The target is bacterial translation initiation factor IF-1, a small protein that helps the ribosome begin protein synthesis. The site lies across its strands, neighboring loops and a helix, and is rich in lysine and arginine.

Target sequence: MPGQDAIYLEGTVIDVLKEAKLFRVELVNGHRLLGHVSLRRREEAAELKPGDKVNLEMSPFDFSKGRIVFRTETK

Starting design, a 73-residue minibinder: SRIQREIKEILSQIGSEEFAEQALEEVLDYFELIDKNGKSEDIKEDILDVIEFYIDDEEIYNELKKLILELFA

This is the structural model for those sequences.
């Protein structure tokens, strides 16, 4: 996608810190990070719970946090 | 508003912050929500959460927080 520097990784929700807004996520390699949900996607995140798979939009230069994205954002 | 422009300007100019672009995107969406639906405590809290999540520099964070609190005063 033009102008995109982000990388996309899959992880599993392991803790709900703020319902629909902020989650702790674990990547397949065991790395844990914080995932934020944008205003545009709050409704889609409302039922996220531990065990659910999510996709994270991340910077290749900072793996401590990312933005949780949904299928419609990748289209 | 003048305060909204000032917040936008700060977020647009901080090239040292890895997530400044994401923070700006989020804040602009909330500003649109304010313009459409009005101000609320929930929106204030959400914007503050965005700044806290995306901005690492403490001095930049404190300046943005001050402006956000003023916007909702």
């Amino acid at each position: 996608m033009p102008g995109q520097d982000a990388i996309y990784l899959e992880g599993t929700v392991i803790d709900v810190l703020k319902e629909a807004k902020l989650f702790r996520v674990e990547l397949v390699n065991g790395h844990r990070l914080l995932g934020h949900v944008s205003l545009r996607r709050r409704e889609e995140a409302a039922e996220l719970k531990p065990g659910d798979k999510v996709n994270l939009e991340m910077s290749p230069f900072d793996f401590s946090k990312g933005r949780i994205v949904f299928r419609t954002e990748t289209k | 508003s003048r305060i909204q422009r000032e917040i936008k300007e700060i977020l647009s100019q901080i090239g040292s912050e890895e997530f400044a672009e994401q923070a700006l995107e989020e804040v602009l969406d909330y500003f649109e929500l304010i313009d459409k639906n009005g101000k609320s405590e929930d929106i204030k809290e959400d914007i503050l959460d965005v700044i806290e999540f995306y901005i690492d520099d403490e001095e930049i964070y404190n300046e943005l927080k001050k402006l956000i609190l003023e916007l909702f005063a």

All structures and outcomes here are computed, not measured. Each step makes swaps in the parent, the best binder so far, which carries on unless a variant surpasses it.

## Step 1: Positions 17 and 22

What happens with aspartate in place of Glu17 and serine in place of Gln22? Glu17 has no lasting target contact, and Gln22 grazes the target's Arg67.

Result: Predicted binding is essentially unchanged. Asp17 stays free and Ser22 still brushes Arg67, so little seems at stake.

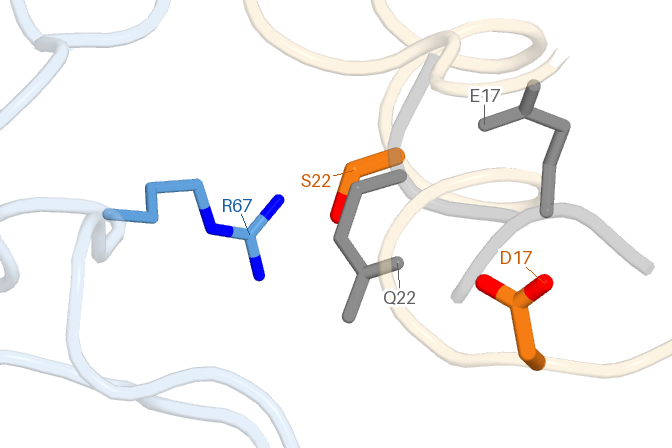
Ser22 and Asp17 with target Arg67; old side chains are gray, new ones orange and target residues blue. Each close-up shows one of several predicted models, with close polar atoms joined by dashes; the text goes by what most predictions agree on, which may be fewer bonds.

## Step 2: Positions 53 and 54

How does the binder fare with glutamine in place of Phe53 and serine in place of Tyr54? Phe53 lies against the target's Leu22, Leu34, His36, Lys65 and Gly66, while Tyr54 packs and hydrogen-bonds with His36.

Result: Predicted binding is greatly reduced, and no reliable complex emerges. Smaller polar groups probably cannot replace the rings' broad packing.

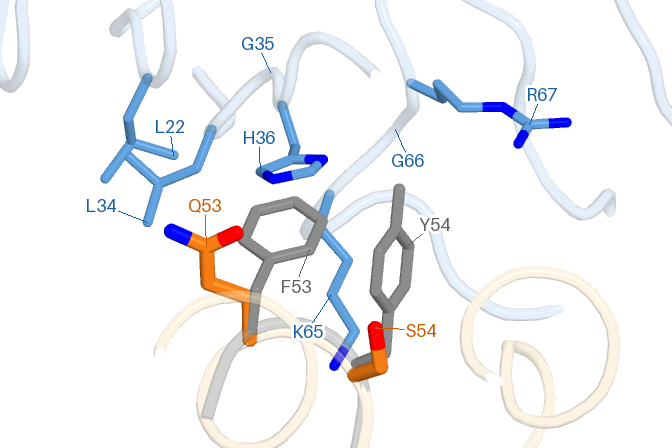
Gln53 and Ser54, overlaid on the parent's pose, with target Leu22, Leu34 and His36.

## Step 3: Positions 29 and 46

What about arginine in place of Asp29 and glutamate in place of Asp46? Asp29 forms a salt bridge with the target's Arg40, as Asp46 does with Lys21 and Arg42.

Result: The predicted effect is strongly negative, leaving the binder's placement uncertain. Repulsion between Arg29 and target Arg40 is a plausible cause.

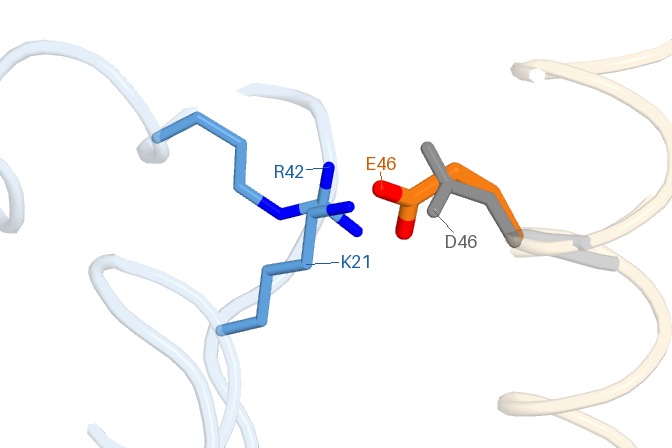
Glu46, overlaid on the parent's pose, with target Lys21 and Arg42.

## Step 4: Positions 18 and 46

What follows from phenylalanine in place of Glu18 and isoleucine in place of Asp46? Glu18 hydrogen-bonds to the target's Ser59 and touches Phe61; Asp46 pairs with Lys21 and Arg42.

Result: By the model, this variant is far less likely to bind, with no dependable docking. Isoleucine cannot form salt bridges, though the bulky Phe18 may also contribute.

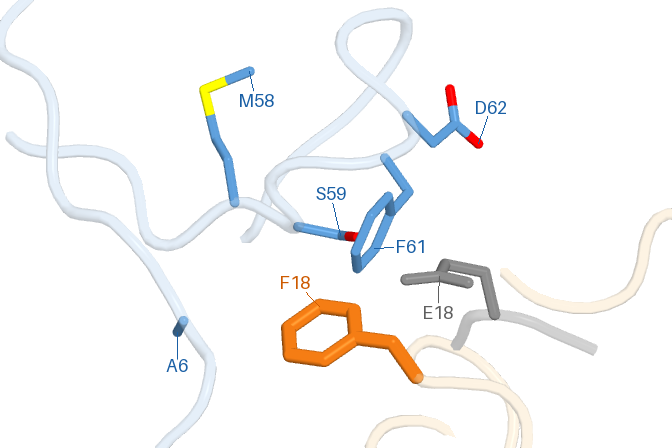
Phe18, overlaid on the parent's pose, with target Ala6, Ser59 and Phe61.

## Step 5: Positions 26 and 33

What comes of aspartate in place of Glu26 and methionine in place of Leu33? Glu26 touches the target's Ser38 and hydrogen-bonds to the backbone of Leu39, which Leu33 only skims.

Result: The predicted effect is neutral. Asp26 keeps glutamate's contacts, and Met33 settles against Leu39 without evident benefit.

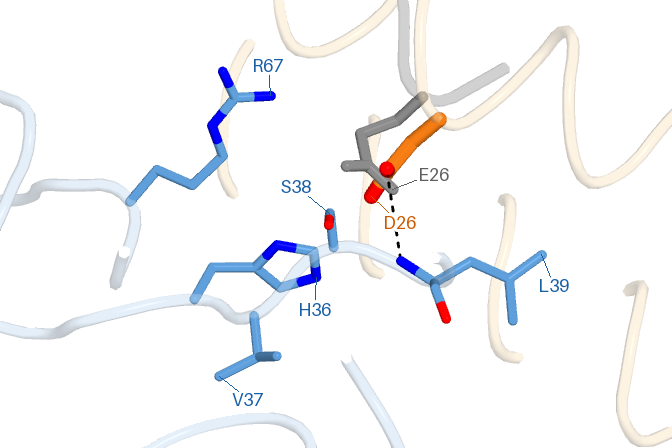
Asp26 with target Ser38 and Leu39.

## Step 6: Positions 25 and 53

What happens with glutamine in place of Glu25 and glutamate in place of Phe53? Glu25 forms a salt bridge with the target's Arg67, and Phe53 covers the patch around Leu22 and Leu34.

Result: Predicted binding is sharply reduced, and the model finds no convincing arrangement. Losing an ion pair and putting charge against leucines could each be costly.

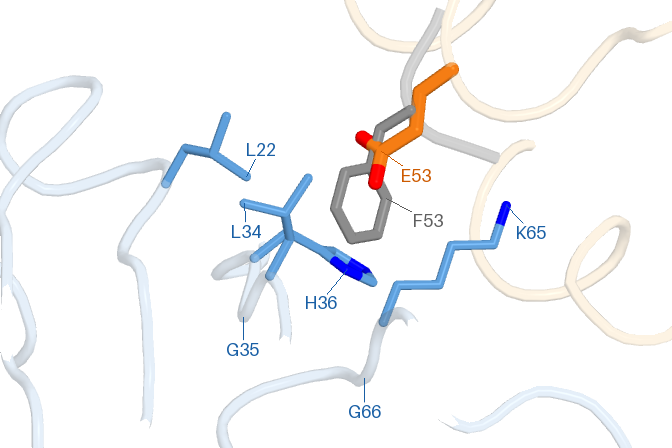
Glu53 with target Leu22, Leu34 and His36.

## Step 7: Positions 18 and 46

How about arginine in place of Glu18 and glutamate in place of Asp46? Glu18 hydrogen-bonds to the target's Ser59, while Asp46 bridges Lys21 and Arg42.

Result: The predicted effect is negative. Arg18 rests against Ser59 and Phe61 without the hydrogen bond. Glu46 keeps its salt bridges, which casts suspicion on Arg18 here and Arg29 in step 3.

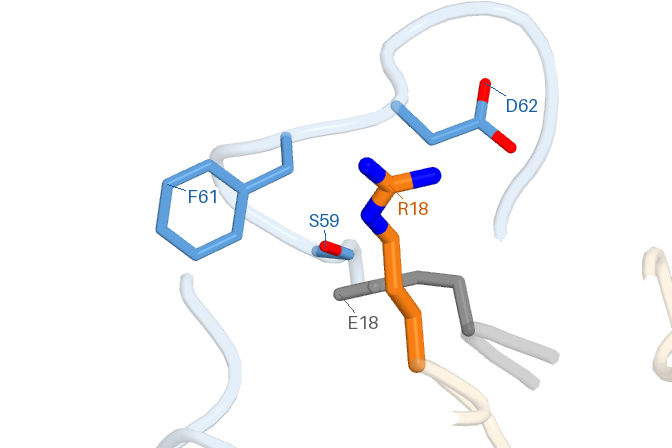
Arg18 with target Ser59, Phe61 and Asp62.

## Step 8: Positions 25 and 29

What follows from phenylalanine in place of Glu25 and tyrosine in place of Asp29? These acids pair with the target's Arg67 and Arg40, respectively.

Result: The model makes binding much less likely and cannot place the binder with confidence. Rings can stack on arginine, but apparently do not replace charge pairing here.

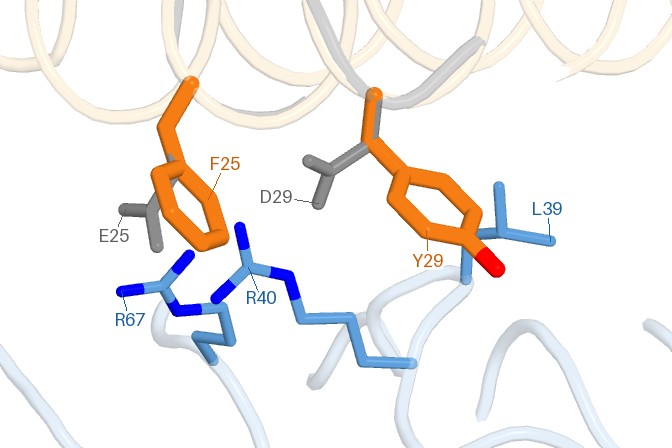
Phe25 and Tyr29, overlaid on the parent's pose, with target Arg40 and Arg67.

## Step 9: Positions 18 and 26

What comes of valine in place of Glu18 and aspartate in place of Glu26? Glu18 meets the target's Ser59 and Phe61; Glu26 meets Ser38 and Leu39.

Result: Predicted binding is improved, and both swaps enter the parent. Val18 nestles against the target's Gln4, Ala6 and Ser59, while Asp26 preserves the old contacts. Binder Ser16 and Glu17 gain hydrogen bonds, though Tyr54 leaves target His36. Compact valine may help engage the target's N-terminal loop.

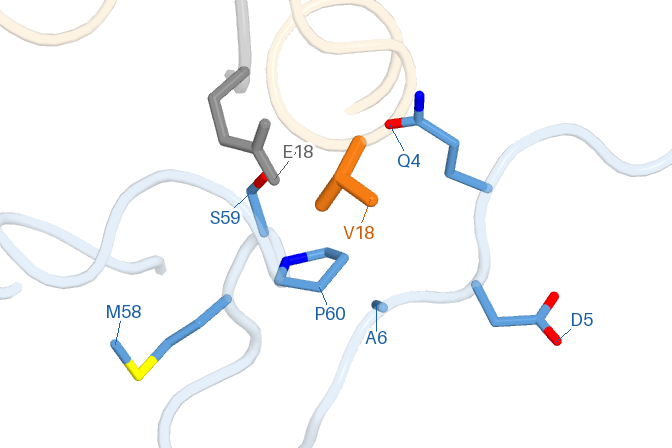
Val18 with target Gln4, Ala6 and Ser59, the old binder overlaid on the new pose.

## Step 10: Positions 21 and 22

What about arginine in place of Glu21 and serine in place of Gln22? Glu21 has no steady partner; Gln22 now hydrogen-bonds to the target's Glu57 and touches Arg67.

Result: Predicted binding is about the same. Arg21 grazes target Ala6, and Ser22 keeps only Arg67. Binder Tyr54 regains its contacts as Ser16 and Glu17 lose theirs, perhaps an even trade.

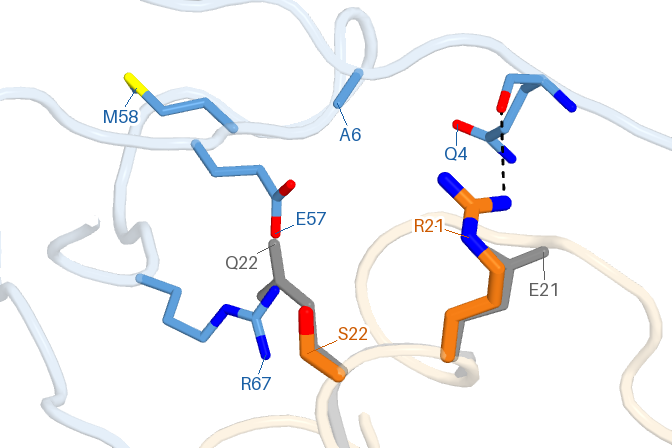
Arg21 and Ser22 with target Ala6, Glu57 and Arg67.

## Step 11: Positions 25 and 46

What happens with isoleucine in place of Glu25 and histidine in place of Asp46? In this parent, Glu25 pairs with the target's Arg40 and Arg67, and Asp46 with Lys21 and Arg42.

Result: The predicted effect is heavily negative. Ile25 loses steady contact, and His46 only touches and hydrogen-bonds to Lys21. The missing negative charges probably account for the drop.

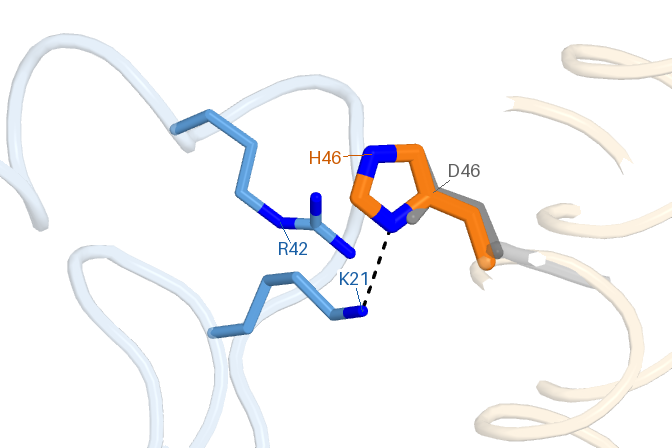
His46 with target Lys21 and Arg42.

## Step 12: Positions 18 and 19

How does the binder fare with glutamate in place of Val18 and asparagine in place of Phe19? Val18 touches the target's Gln4, Ala6 and Ser59; Phe19 lies against Ser59, Asp62 and Lys65.

Result: This variant is less likely to bind, by the model. Glu18 finds no lasting partner and Asn19 only brushes Ser59 and Lys65, suggesting that the lost packing goes uncompensated.

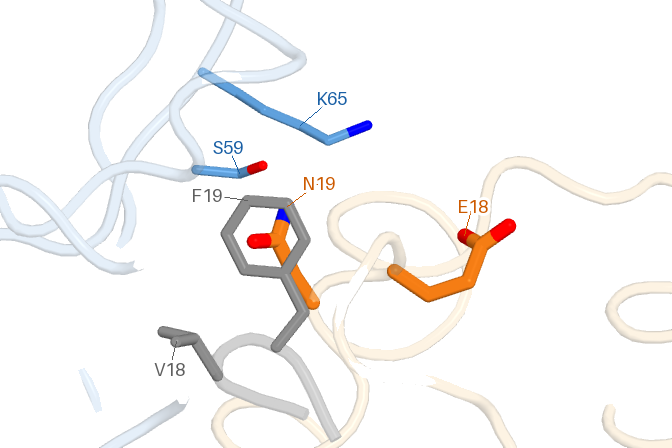
Glu18 and Asn19 with target Ser59 and Lys65, the old binder overlaid on the new pose.

## Step 13: Positions 19 and 56

What follows from leucine in place of Phe19 and proline in place of Asp56? Phe19 touches the target's Ser59, Asp62 and Lys65. Asp56 pairs with Lys65 but sits near the like-charged Asp62.

Result: Predicted binding is effectively unchanged. Leu19 still packs against Asp62 and Lys65. Pro56 makes no steady contact, possibly shedding attraction and repulsion together.

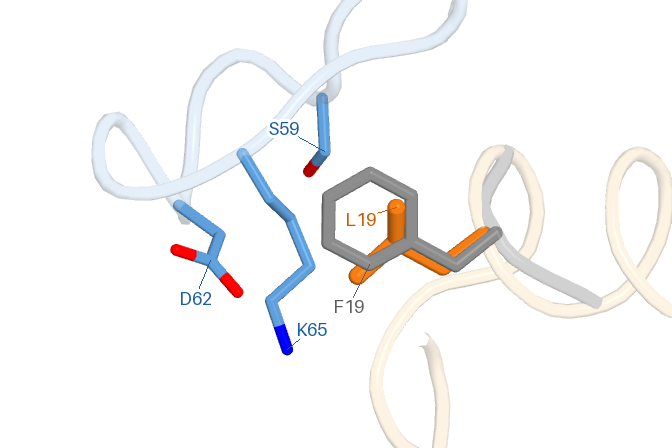
Leu19 with target Ser59, Asp62 and Lys65.

## Step 14: Positions 19 and 21

What comes of asparagine in place of Phe19 and arginine in place of Glu21? Phe19 rests against the target's Ser59, Asp62 and Lys65, while Glu21 remains unpartnered.

Result: The predicted effect is positive, and this variant becomes the parent. Asn19 hydrogen-bonds to target Asp62, and Arg21 to the backbone of target Gln4, which also bonds with the backbone of binder Ser16 and Val18. Neither swap brought a gain in its earlier pairing, so this network may depend on their combination with Val18.

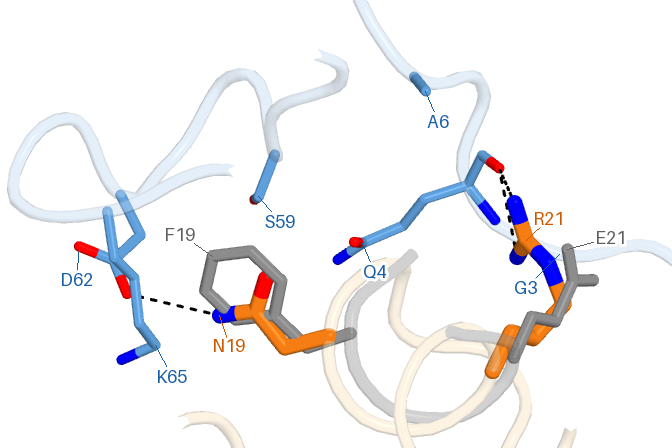
Asn19 and Arg21 with target Gln4 and Asp62.

## Step 15: Positions 42 and 56

How about glutamate in place of Asp42 and asparagine in place of Asp56? Asp42 has no steady contact; Asp56 lies between attraction to the target's Lys65 and repulsion from Asp62.

Result: By the model, binding is about as likely as before. Glu42 forms a salt bridge with target Lys21, and Asn56 hydrogen-bonds to Asp62 and Lys65. These contacts do not explain the lack of gain.

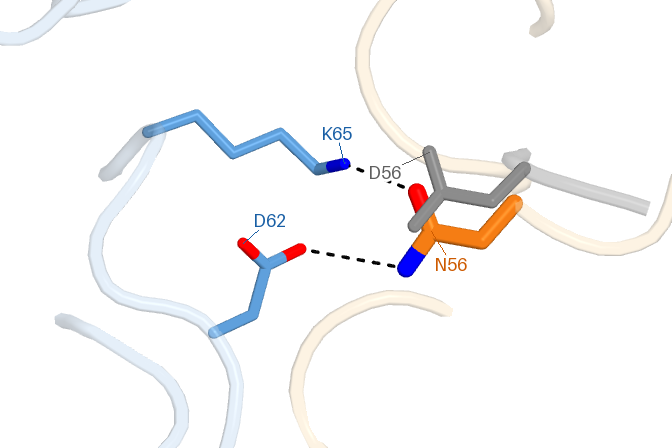
Asn56 with target Asp62 and Lys65.

## Step 16: Positions 22 and 66

What happens with serine in place of Gln22 and arginine in place of Lys66? Gln22 hydrogen-bonds to the target's Glu57 and touches Arg67; Lys66 has no regular partner.

Result: The predicted effect is negligible. Arg66 stays free and Ser22 keeps only Arg67, again suggesting that the bonds to Glu57 are dispensable.

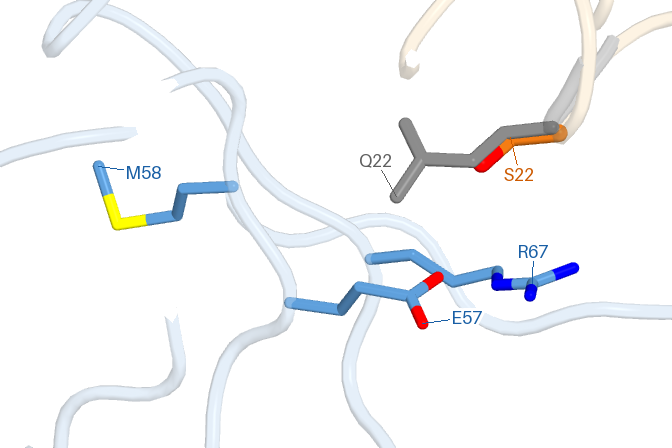
Ser22 with target Glu57 and Arg67.

## Step 17: Positions 46 and 53

What follows from asparagine in place of Asp46 and alanine in place of Phe53? Asp46 pairs with the target's Lys21 and Arg42; Phe53 spans the patch around Leu22, Leu34 and His36.

Result: Predicted binding is severely reduced. Asn46 manages only a hydrogen bond to Lys21, and Ala53 reaches only His36. Lost charge and lost packing may both contribute.

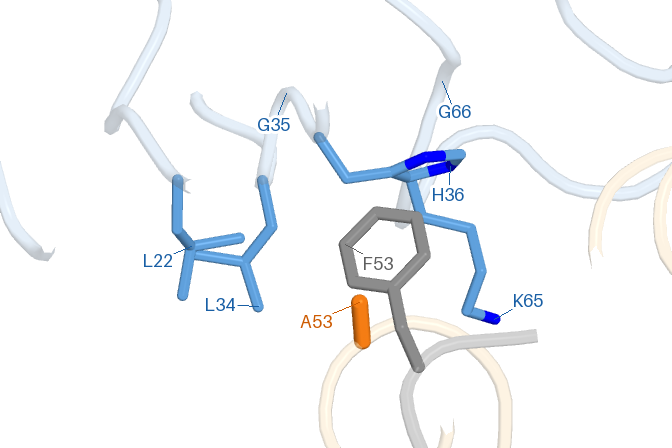
Ala53 with target Leu22, Leu34 and His36.

## What the target wants

The best design comes from step 14 and carries Val18, Asn19, Arg21 and Asp26. Its interface is confidently modelled, and predicted binding is greatly improved over the start.

Final design: SRIQREIKEILSQIGSEVNARQALEDVLDYFELIDKNGKSEDIKEDILDVIEFYIDDEEIYNELKKLILELFA

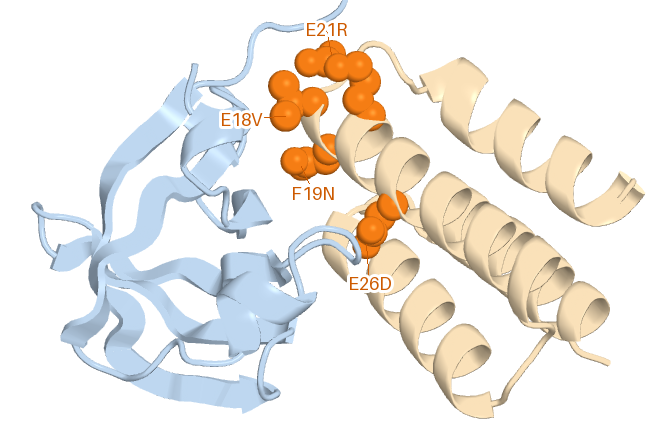
The final complex, target pale blue and binder pale orange, with side chains that differ from the start as orange spheres.

The predictions favor a large hydrophobic ring at binder position 53, covering the target's Leu22, Leu34 and His36, with Tyr54 alongside. They also favor acids at 25, 29 and 46, facing the target's Arg67, Arg40 and the Lys21–Arg42 pair. Every variant that removed Phe53 or one of these charges fared far worse, although paired swaps leave their individual shares uncertain.

Near the target's N-terminal loop, the favored combination is compact Val18 with hydrogen-bonding Asn19 and Arg21. Position 26 accepts either acid, and 22 and 56 are tolerant. The predictions argue against small or polar residues at 53, neutralizing or reversing the key acids, and assuming that an extra contact always helps.